Target, 5-formyltetrahydrofolate cyclo-ligase from the Patescibacteria group (possibly one domain of it): MNPEEELLEKLRGANALIGYSPMGDEPDVHGFLIENQIFKPGRSIIADKNISPHDFALSLLRAHADEKVCVLVPGREFDTFGTRHGRGGGWYDRFLKELPQDWIRIGVLSPAQLSEEKLNREPWDEPVDYLLIIEKDDWNIITTNSRKN
Starting binder, a 94-residue minibinder: DFIVFLTRAEVHLNMFEKRVKRIKREAKGRYSGEIEALFKGIAESLALVEEFREKDAKGLLTEKDIEEAKALLKGKLSILKKGITALEEKVAKD

Predicted structure:
């Protein structure tokens, strides 16, 4: 199964979708979701970075324990192995670390945010399972395999 | 690190192909020579990515070979991006 078919199957099968409000050059994912008919009524939650990552993770665990969940993860830069560097606060690394291991992590980025080189991965850096590369109405999807071995 | 570079190049080329397919649909038969040249350039660049991937896996590339390959692919990506952008502008004006 190619990466696009694999990710779309997981997105369509998910009970909840955790998104983000785009900052700066972070892509808007809404066009991708609409075109692929991915809509989770009452179960599409936007991460609020004004809440501690611990408290936000606890709220999700209480609401969606034992469910299939996909998490859309922004960042400043990603490599093809799924290493993500954020904007310095470490919010997403602390947040992702508290989530169930079977929740799917989808890095969302523009082509410009895909690193030409392997990024340094510190012990606290939480990797992503897929990269969803978006530019306007086009996308490309790769599997990172960062957590399958 | 060369595998990271090659995979990134492949992602950009796949995205370029989608843009050229959109240009072709919107051009409705216009600019066919330019469109075919862009598809050919993308295909040749993807073939280079695959060739470099194979040589790297076999340990056949020196550091100098890798730097030359990066420069070649960066150049091809730049030329393709400029050609695609220019043609998108022409089709949009029609």
């Amino acid at each position: 199964m190619n990466p696009e078919e694999e990710l779309l199957e997981k997105l369509r099968g998910a009970n909840a979708l955790i998104g983000y409000s785009p900052m700066g050059d972070e892509p808007d994912v809404h066009g991708f979701l609409i075109e692929n008919q991915i809509f989770k009524p009452g179960r599409s939650i936007i991460a609020d970075k004004n809440i501690s990552p611990h408290d936000f993770a606890l709220s999700l665990l209480r609401a969606h324990a034992d469910e299939k969940v996909c998490v859309l993860v922004p960042g400043r830069e990603f490599d093809t192995f799924g290493t993500r560097h954020g904007r310095g606060g470490g919010w997403y690394d602390r947040f992702l670390k508290e989530l169930p291991q079977d929740w799917i992590r989808i890095g969302v980025l523009s082509p410009a945010q895909l690193s030409e080189e392997k990024l340094n991965r510190e012990p606290w850096d939480e990797p992503v399972d897929y990269l969803l590369i978006i530019e306007k109405d086009d996308w490309n999807i790769i599997t990172t395999n960062s957590r399958k071995n | 690190d060369f595998i990271v570079f090659l995979t990134r190049a492949e992602v950009h080329l796949n995205m370029f192909e989608k843009r050229v397919k959109r240009i072709k649909r919107e051009a409705k038969g216009r600019y066919s020579g330019e469109i075919e040249a862009l598809f050919k350039g993308i295909a040749e660049s993807l073939a280079l990515v695959e060739e470099f991937r194979e040589k790297d896996a076999k340990g056949l590339l020196t550091e100098k070979d890798i730097e030359e390959a990066k420069a070649l692919l960066k150049g091809k990506l730049s030329i393709l991006k400029k050609g695609i952008t220019a043609l998108e502008e022409k089709v949009a004006k029609d």

Every structure and every outcome described here is a computed prediction, not a laboratory measurement.

The site on the target combines greasy and charged surface. Leu114, in a loop, and Ile133 and Ile142, in strands, offer non-polar contact, with Pro111 at a helix nearby. Around them lie many acids: Glu116 and Glu117 in a loop, Glu135 and Asp138 in strands. Trp139 and Asn140 continue the strand surface, and Lys118 is one of the few basic residues.

The starting binder meets this site mainly with its first helix. Val4, Val11 and Met15 supply non-polar contact, while Arg8, Arg19 and Arg22 are modelled in salt bridges with Glu116, Glu135 and Asp138. Lys18 hydrogen-bonds to the backbone of Trp139. From the third helix, Lys74 also pairs with Glu116. This binder is the first template.

### Mutant 1: serine in place of Arg8

The predicted effect is positive, and the serine enters the template. Arg8, on helix 1, starts with a salt bridge to the target's Glu116, a hydrogen bond to the backbone of Leu114, and contact with both side chains. Ser8 keeps only the contact with Leu114. The contacts alone do not explain a gain, since the replacement gives up a charge pair and a hydrogen bond. Relief of crowding by the smaller side chain is one possibility.

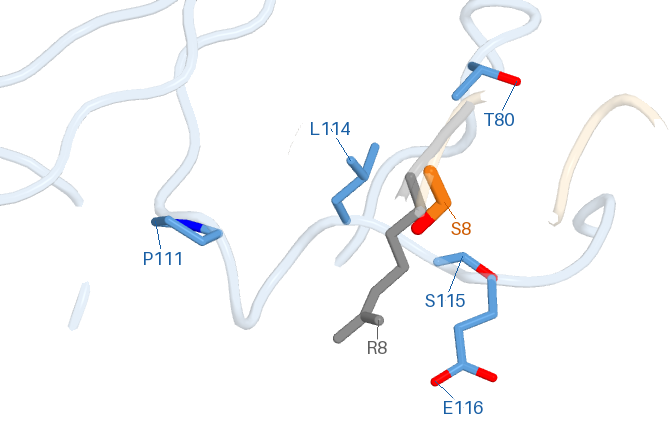
Serine in place of the binder's Arg8, near target residues Leu114 and Glu116, with the old side chain in gray, the new one in orange and the target's residues in blue. These views use one predicted model apiece and draw its polar contacts as dashes; the text counts only contacts that most of the models share.

### Mutant 2: tyrosine in place of Val4

This replacement is predicted to be neutral, so valine stays. Near the start of helix 1, Val4 touches the target's Phe81, Glu117 and Lys118. Tyr4 keeps all three and adds Asp79, while the binder's Ile3 also reaches Phe81. The extra contact brings no predicted benefit, perhaps because valine already covers the non-polar part of this patch.

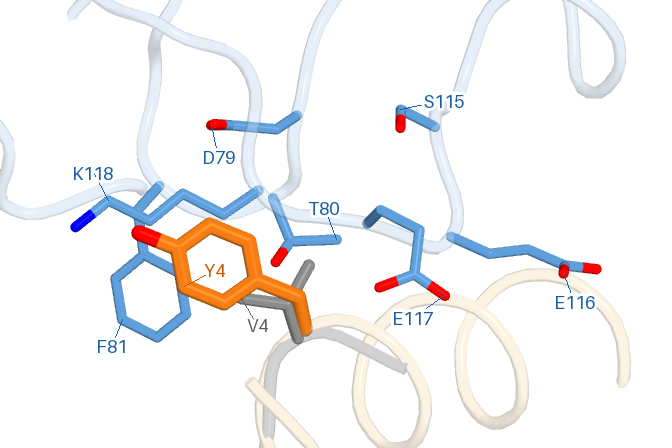
Tyrosine in place of the binder's Val4, near target residues Asp79, Phe81, Glu117 and Lys118.

### Mutant 3: isoleucine in place of Val11

Again the predicted effect is close to nil, and the template is unchanged. Val11 lies in the middle of helix 1 against the target's Leu114 and Ile133. Ile11 holds on to Leu114 but exchanges Ile133 for Ile142, and Val4 loses its contact with Lys118. Both side chains are non-polar and similar in size, so one greasy contact probably substitutes for another.

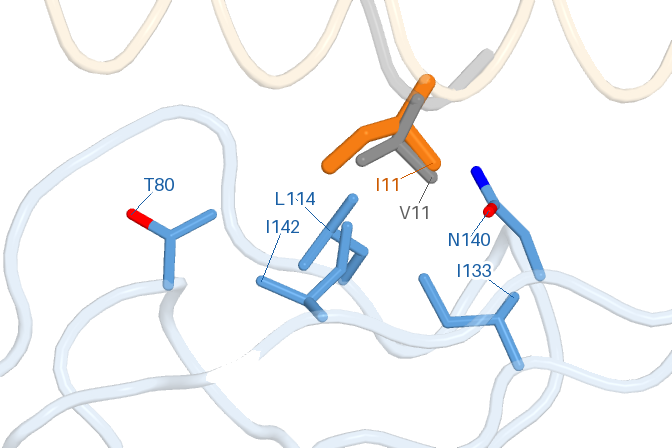
Isoleucine in place of the binder's Val11, near target residues Leu114, Ile133 and Ile142.

### Mutant 4: tryptophan in place of Lys18

Here the predicted effect is strongly negative, and the lysine remains. Lys18 rests against the target's Asp138 and hydrogen-bonds to the backbone of Trp139. With Trp18 the model no longer places the binder confidently, so there are no new contacts to interpret. A likely reason is that a bulky, uncharged ring cannot replace a flexible positive chain beside an acid.

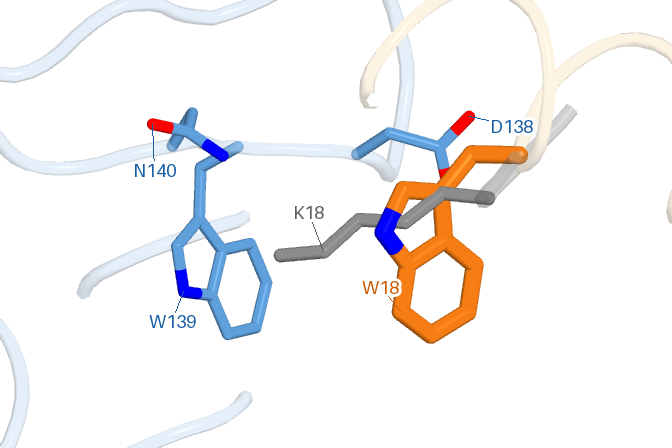
Tryptophan in place of the binder's Lys18, near target residues Asp138 and Trp139.

### Mutant 5: alanine in place of Arg22

The predicted effect is negative, and Arg22 is kept. Further along helix 1, this arginine forms a salt bridge with the target's Asp138. Ala22 makes no lasting contact with the target at all. The simplest inference is that the loss of a positive charge facing an acid accounts for the drop.

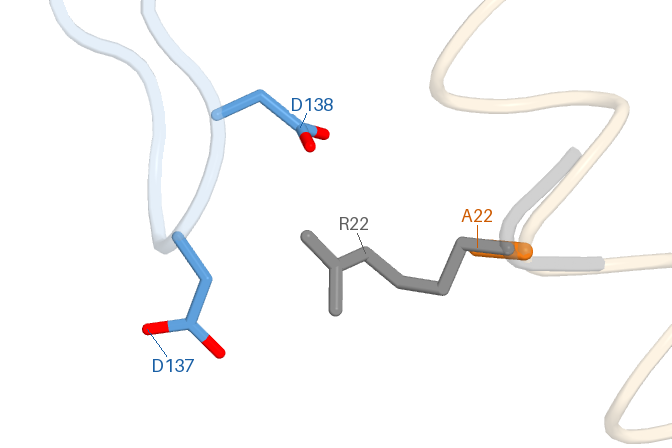
Alanine in place of the binder's Arg22, near target residues Asp137 and Asp138.

### Mutant 6: phenylalanine in place of Met15

This mutant has a positive predicted effect and becomes the template, now carrying Ser8 and Phe15. Met15 touches the target's Glu135, Asp138, Trp139 and Asn140. Phe15 retains those four and extends to Pro111 and Ile133. Elsewhere, Ser8 gains contact with Glu116, but the salt bridges from Arg19 to Glu135 and from Lys74 to Glu116 disappear. The broader non-polar contact of the aromatic ring plausibly outweighs those losses.

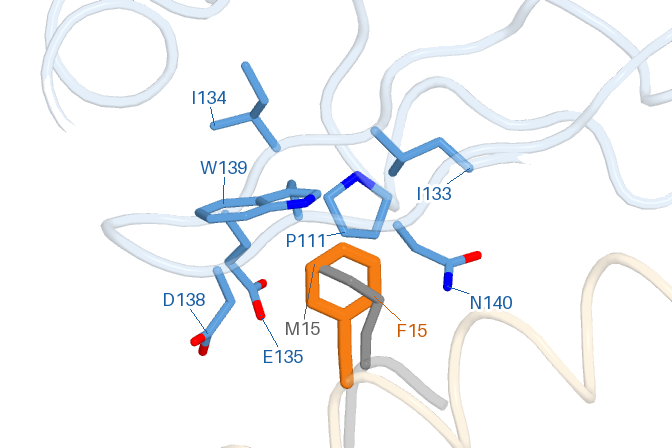
Phenylalanine in place of the binder's Met15, near target residues Pro111, Ile133, Glu135, Asp138, Trp139 and Asn140.

### Mutant 7: tyrosine in place of Phe15

The predicted effect is strongly negative, so the template keeps its phenylalanine. Phe15 spans six target residues, from Pro111 and Ile133 to Trp139 and Asn140. Tyr15 differs by a single hydroxyl group, yet the model loses confidence in where the binder sits. The added polar group may be poorly tolerated in this largely buried-looking, partly greasy contact, though without a reliable pose that remains a guess.

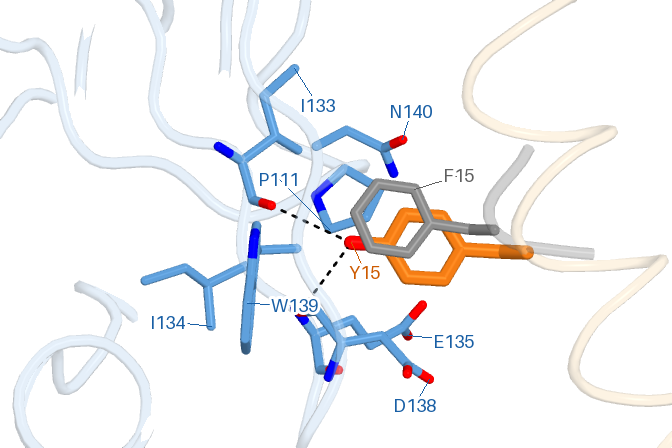
Tyrosine in place of the binder's Phe15, near target residues Pro111, Ile133, Glu135, Asp138, Trp139 and Asn140.

### Mutant 8: glutamine in place of Glu34

Predicted binding hardly moves, and Glu34 stays. This helix 2 residue has no lasting contact with the target, and neither does Gln34. The replacement removes a negative charge, and the Lys74 salt bridge with the target's Glu116 reappears, but without a predicted gain. A neutral result fits a position away from the interface.

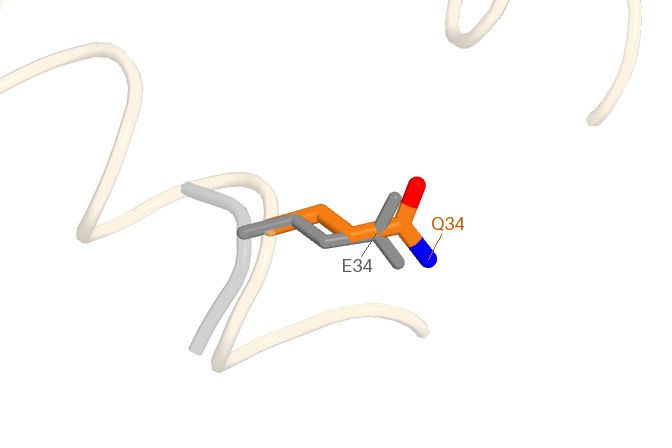
Glutamine in place of the binder's Glu34, with no target residue close enough to be drawn.

### Mutant 9: leucine in place of Phe39

The predicted effect is neutral here too, and the template does not change. Phe39, also on helix 2, makes no lasting contact with the target before or after the replacement. Leu39 preserves the non-polar character of the position, which may be why the rest of the binder appears undisturbed.

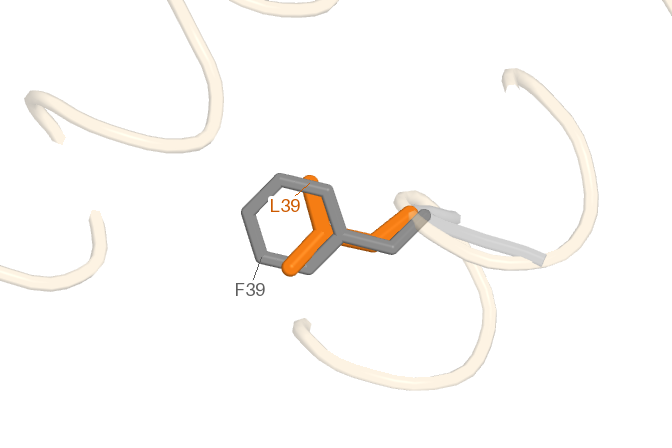
Leucine in place of the binder's Phe39, with no target residue close enough to be drawn.

### Mutant 10: histidine in place of Phe15

The predicted effect is negative, and Phe15 is retained. His15 still touches the target's Pro111, Asp138 and Asn140, and it gains hydrogen bonds to Glu135 and Asn140. It gives up the non-polar contact with Ile133 and Trp139. Nearby, Lys18 turns from Asp138 to Asn140 and a salt bridge with Glu4, while Arg19 recovers its salt bridge with Glu135. These polar gains apparently do not repay the lost greasy contact.

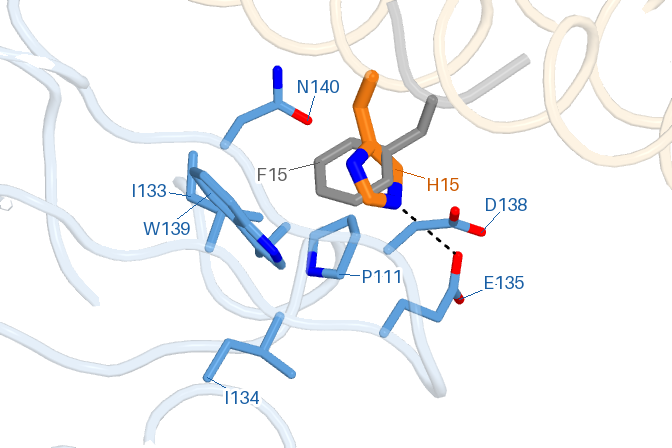
Histidine in place of the binder's Phe15, near target residues Pro111, Ile133, Glu135, Asp138, Trp139 and Asn140.

### Mutant 11: phenylalanine in place of Val11

This replacement has a strongly negative predicted effect, leaving Val11 in the template. The valine sits against the target's Leu114, Ile133 and Ile142. Phe11 is non-polar as well, but the model finds no dependable placement for the binder. Size is the probable problem, since isoleucine, only slightly larger than valine, is tolerated here.

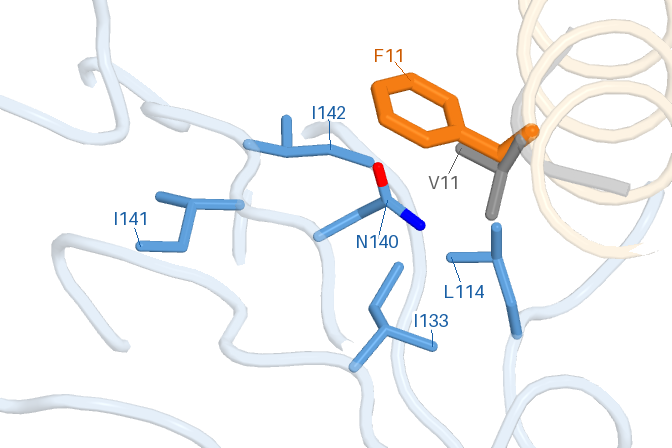
Phenylalanine in place of the binder's Val11, near target residues Leu114, Ile133 and Ile142.

### Mutant 12: glycine in place of Asp1

The predicted effect is neutral, and the aspartate stays. Asp1, in the loop before helix 1, has only a marginal contact with the target's Lys118, and Gly1 has the same. A salt bridge from the binder's Lys70 to Glu117 appears without shifting the outcome. So slight a contact probably contributes little, whatever its charge.

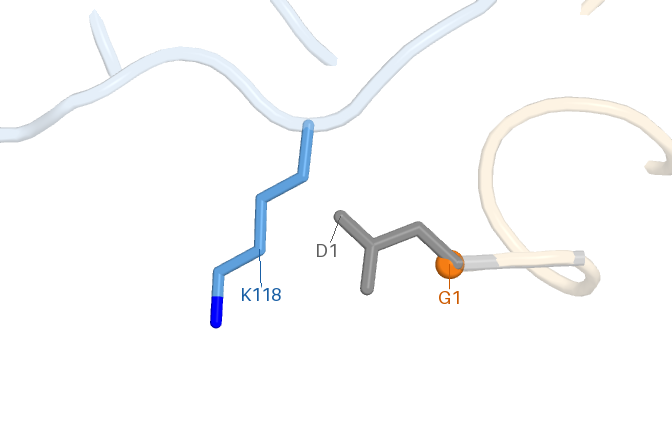
Glycine in place of the binder's Asp1, near target residue Lys118.

### Mutant 13: lysine in place of Asp1

Reversing the charge also leaves the prediction about level, and the template stands. Lys1 moves from the edge of Lys118 to contact with the target's Phe81, and the salt bridge between Lys70 and Glu117 forms again. As with glycine, the terminal position seems too peripheral to matter much.

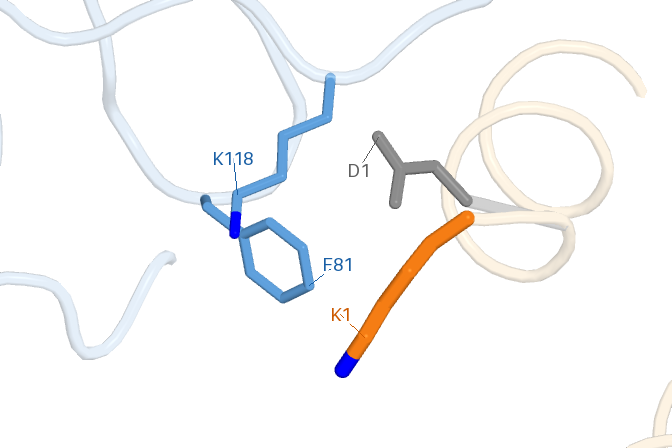
Lysine in place of the binder's Asp1, near target residues Phe81 and Lys118.

### Mutant 14: valine in place of Phe15

The predicted effect is strongly negative, and Phe15 holds its place. Val15 keeps contact with the target's Pro111 and Asn140 but loses Ile133, Glu135, Asp138 and Trp139. Arg19 regains its salt bridge with Glu135, while Ser8 loses Glu116. Valine is non-polar but small, so it likely leaves much of this surface uncovered.

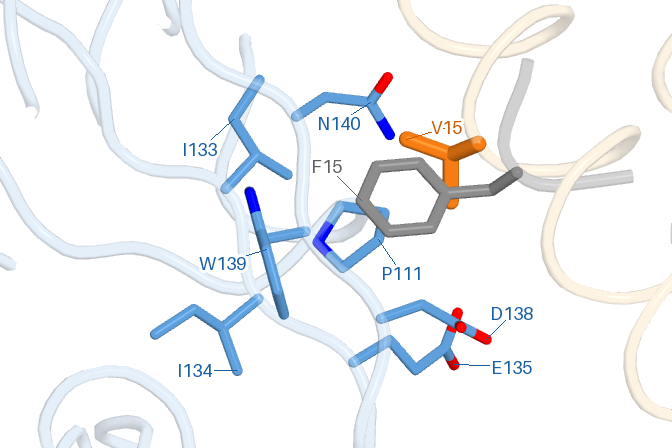
Valine in place of the binder's Phe15, near target residues Pro111, Ile133, Glu135, Asp138, Trp139 and Asn140.

### Mutant 15: valine in place of Arg19

The predicted effect is positive, and Val19 joins Ser8 and Phe15 in the template. In this template Arg19 has only a fringe contact with the target's Glu135. Val19 instead touches Asp138, which Arg22 now also contacts. Lys18 exchanges its Asp138 and Trp139 interactions for a salt bridge with Glu4, Lys74 pairs with Glu116, and Val11 loses Ile133. With so many shifts, the contacts do not single out a cause; the new salt bridges may contribute.

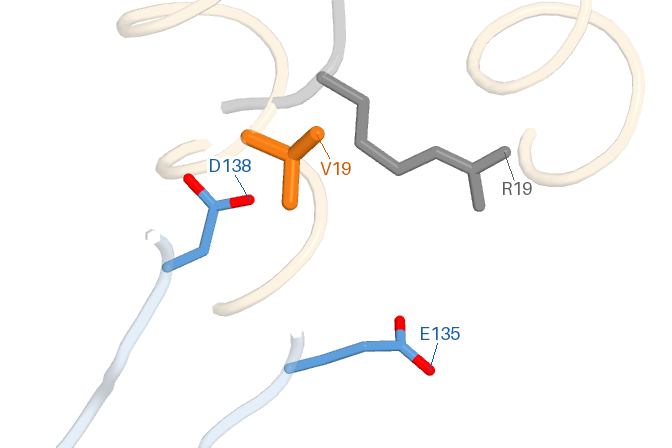
Valine in place of the binder's Arg19, near target residues Glu135 and Asp138.

### The best design

The best design carries serine at 8, phenylalanine at 15 and valine at 19, and its predicted improvement over the starting binder is large: DFIVFLTSAEVHLNFFEKVVKRIKREAKGRYSGEIEALFKGIAESLALVEEFREKDAKGLLTEKDIEEAKALLKGKLSILKKGITALEEKVAKD

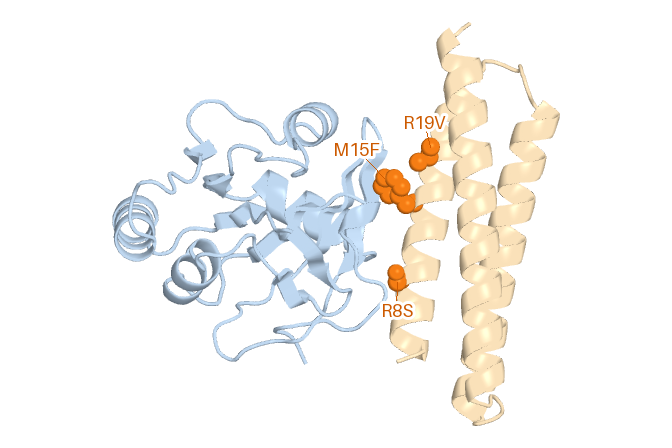
The whole modelled complex, with the target in pale blue, the binder in pale orange, and the side chains at positions 8, 15 and 19 that differ from the start as orange spheres.

### What this target wants from a binder

The predictions favor a helix that lays non-polar side chains along the target's greasy strip and places positive charges beside its acids.

Position 15 is the clearest anchor. It favors a large, non-polar aromatic side chain: phenylalanine is predicted to do better than methionine, tyrosine, histidine or valine. Hydrogen bonds gained by histidine do not compensate. Position 11, facing Leu114 and its isoleucine neighbors, favors a compact aliphatic side chain; valine and isoleucine score alike, but phenylalanine is predicted to be very unfavorable.

Among the charged positions, Arg22 is worth keeping opposite Asp138. Lys18 should not become tryptophan, though smaller or polar alternatives there are untested. Not every arginine earns its place, however: serine at 8 and valine at 19 are both predicted to help, even though the starting arginines there form salt bridges. A charge pair in a model is therefore no guarantee of value.

Positions 1 and 4 tolerate the changes tried, as do 34 and 39, which lie away from the target. The predictions give little reason to focus on them. What to avoid is bulk at 11, polarity or too small a side chain at 15, and loss of the positive charge at 22.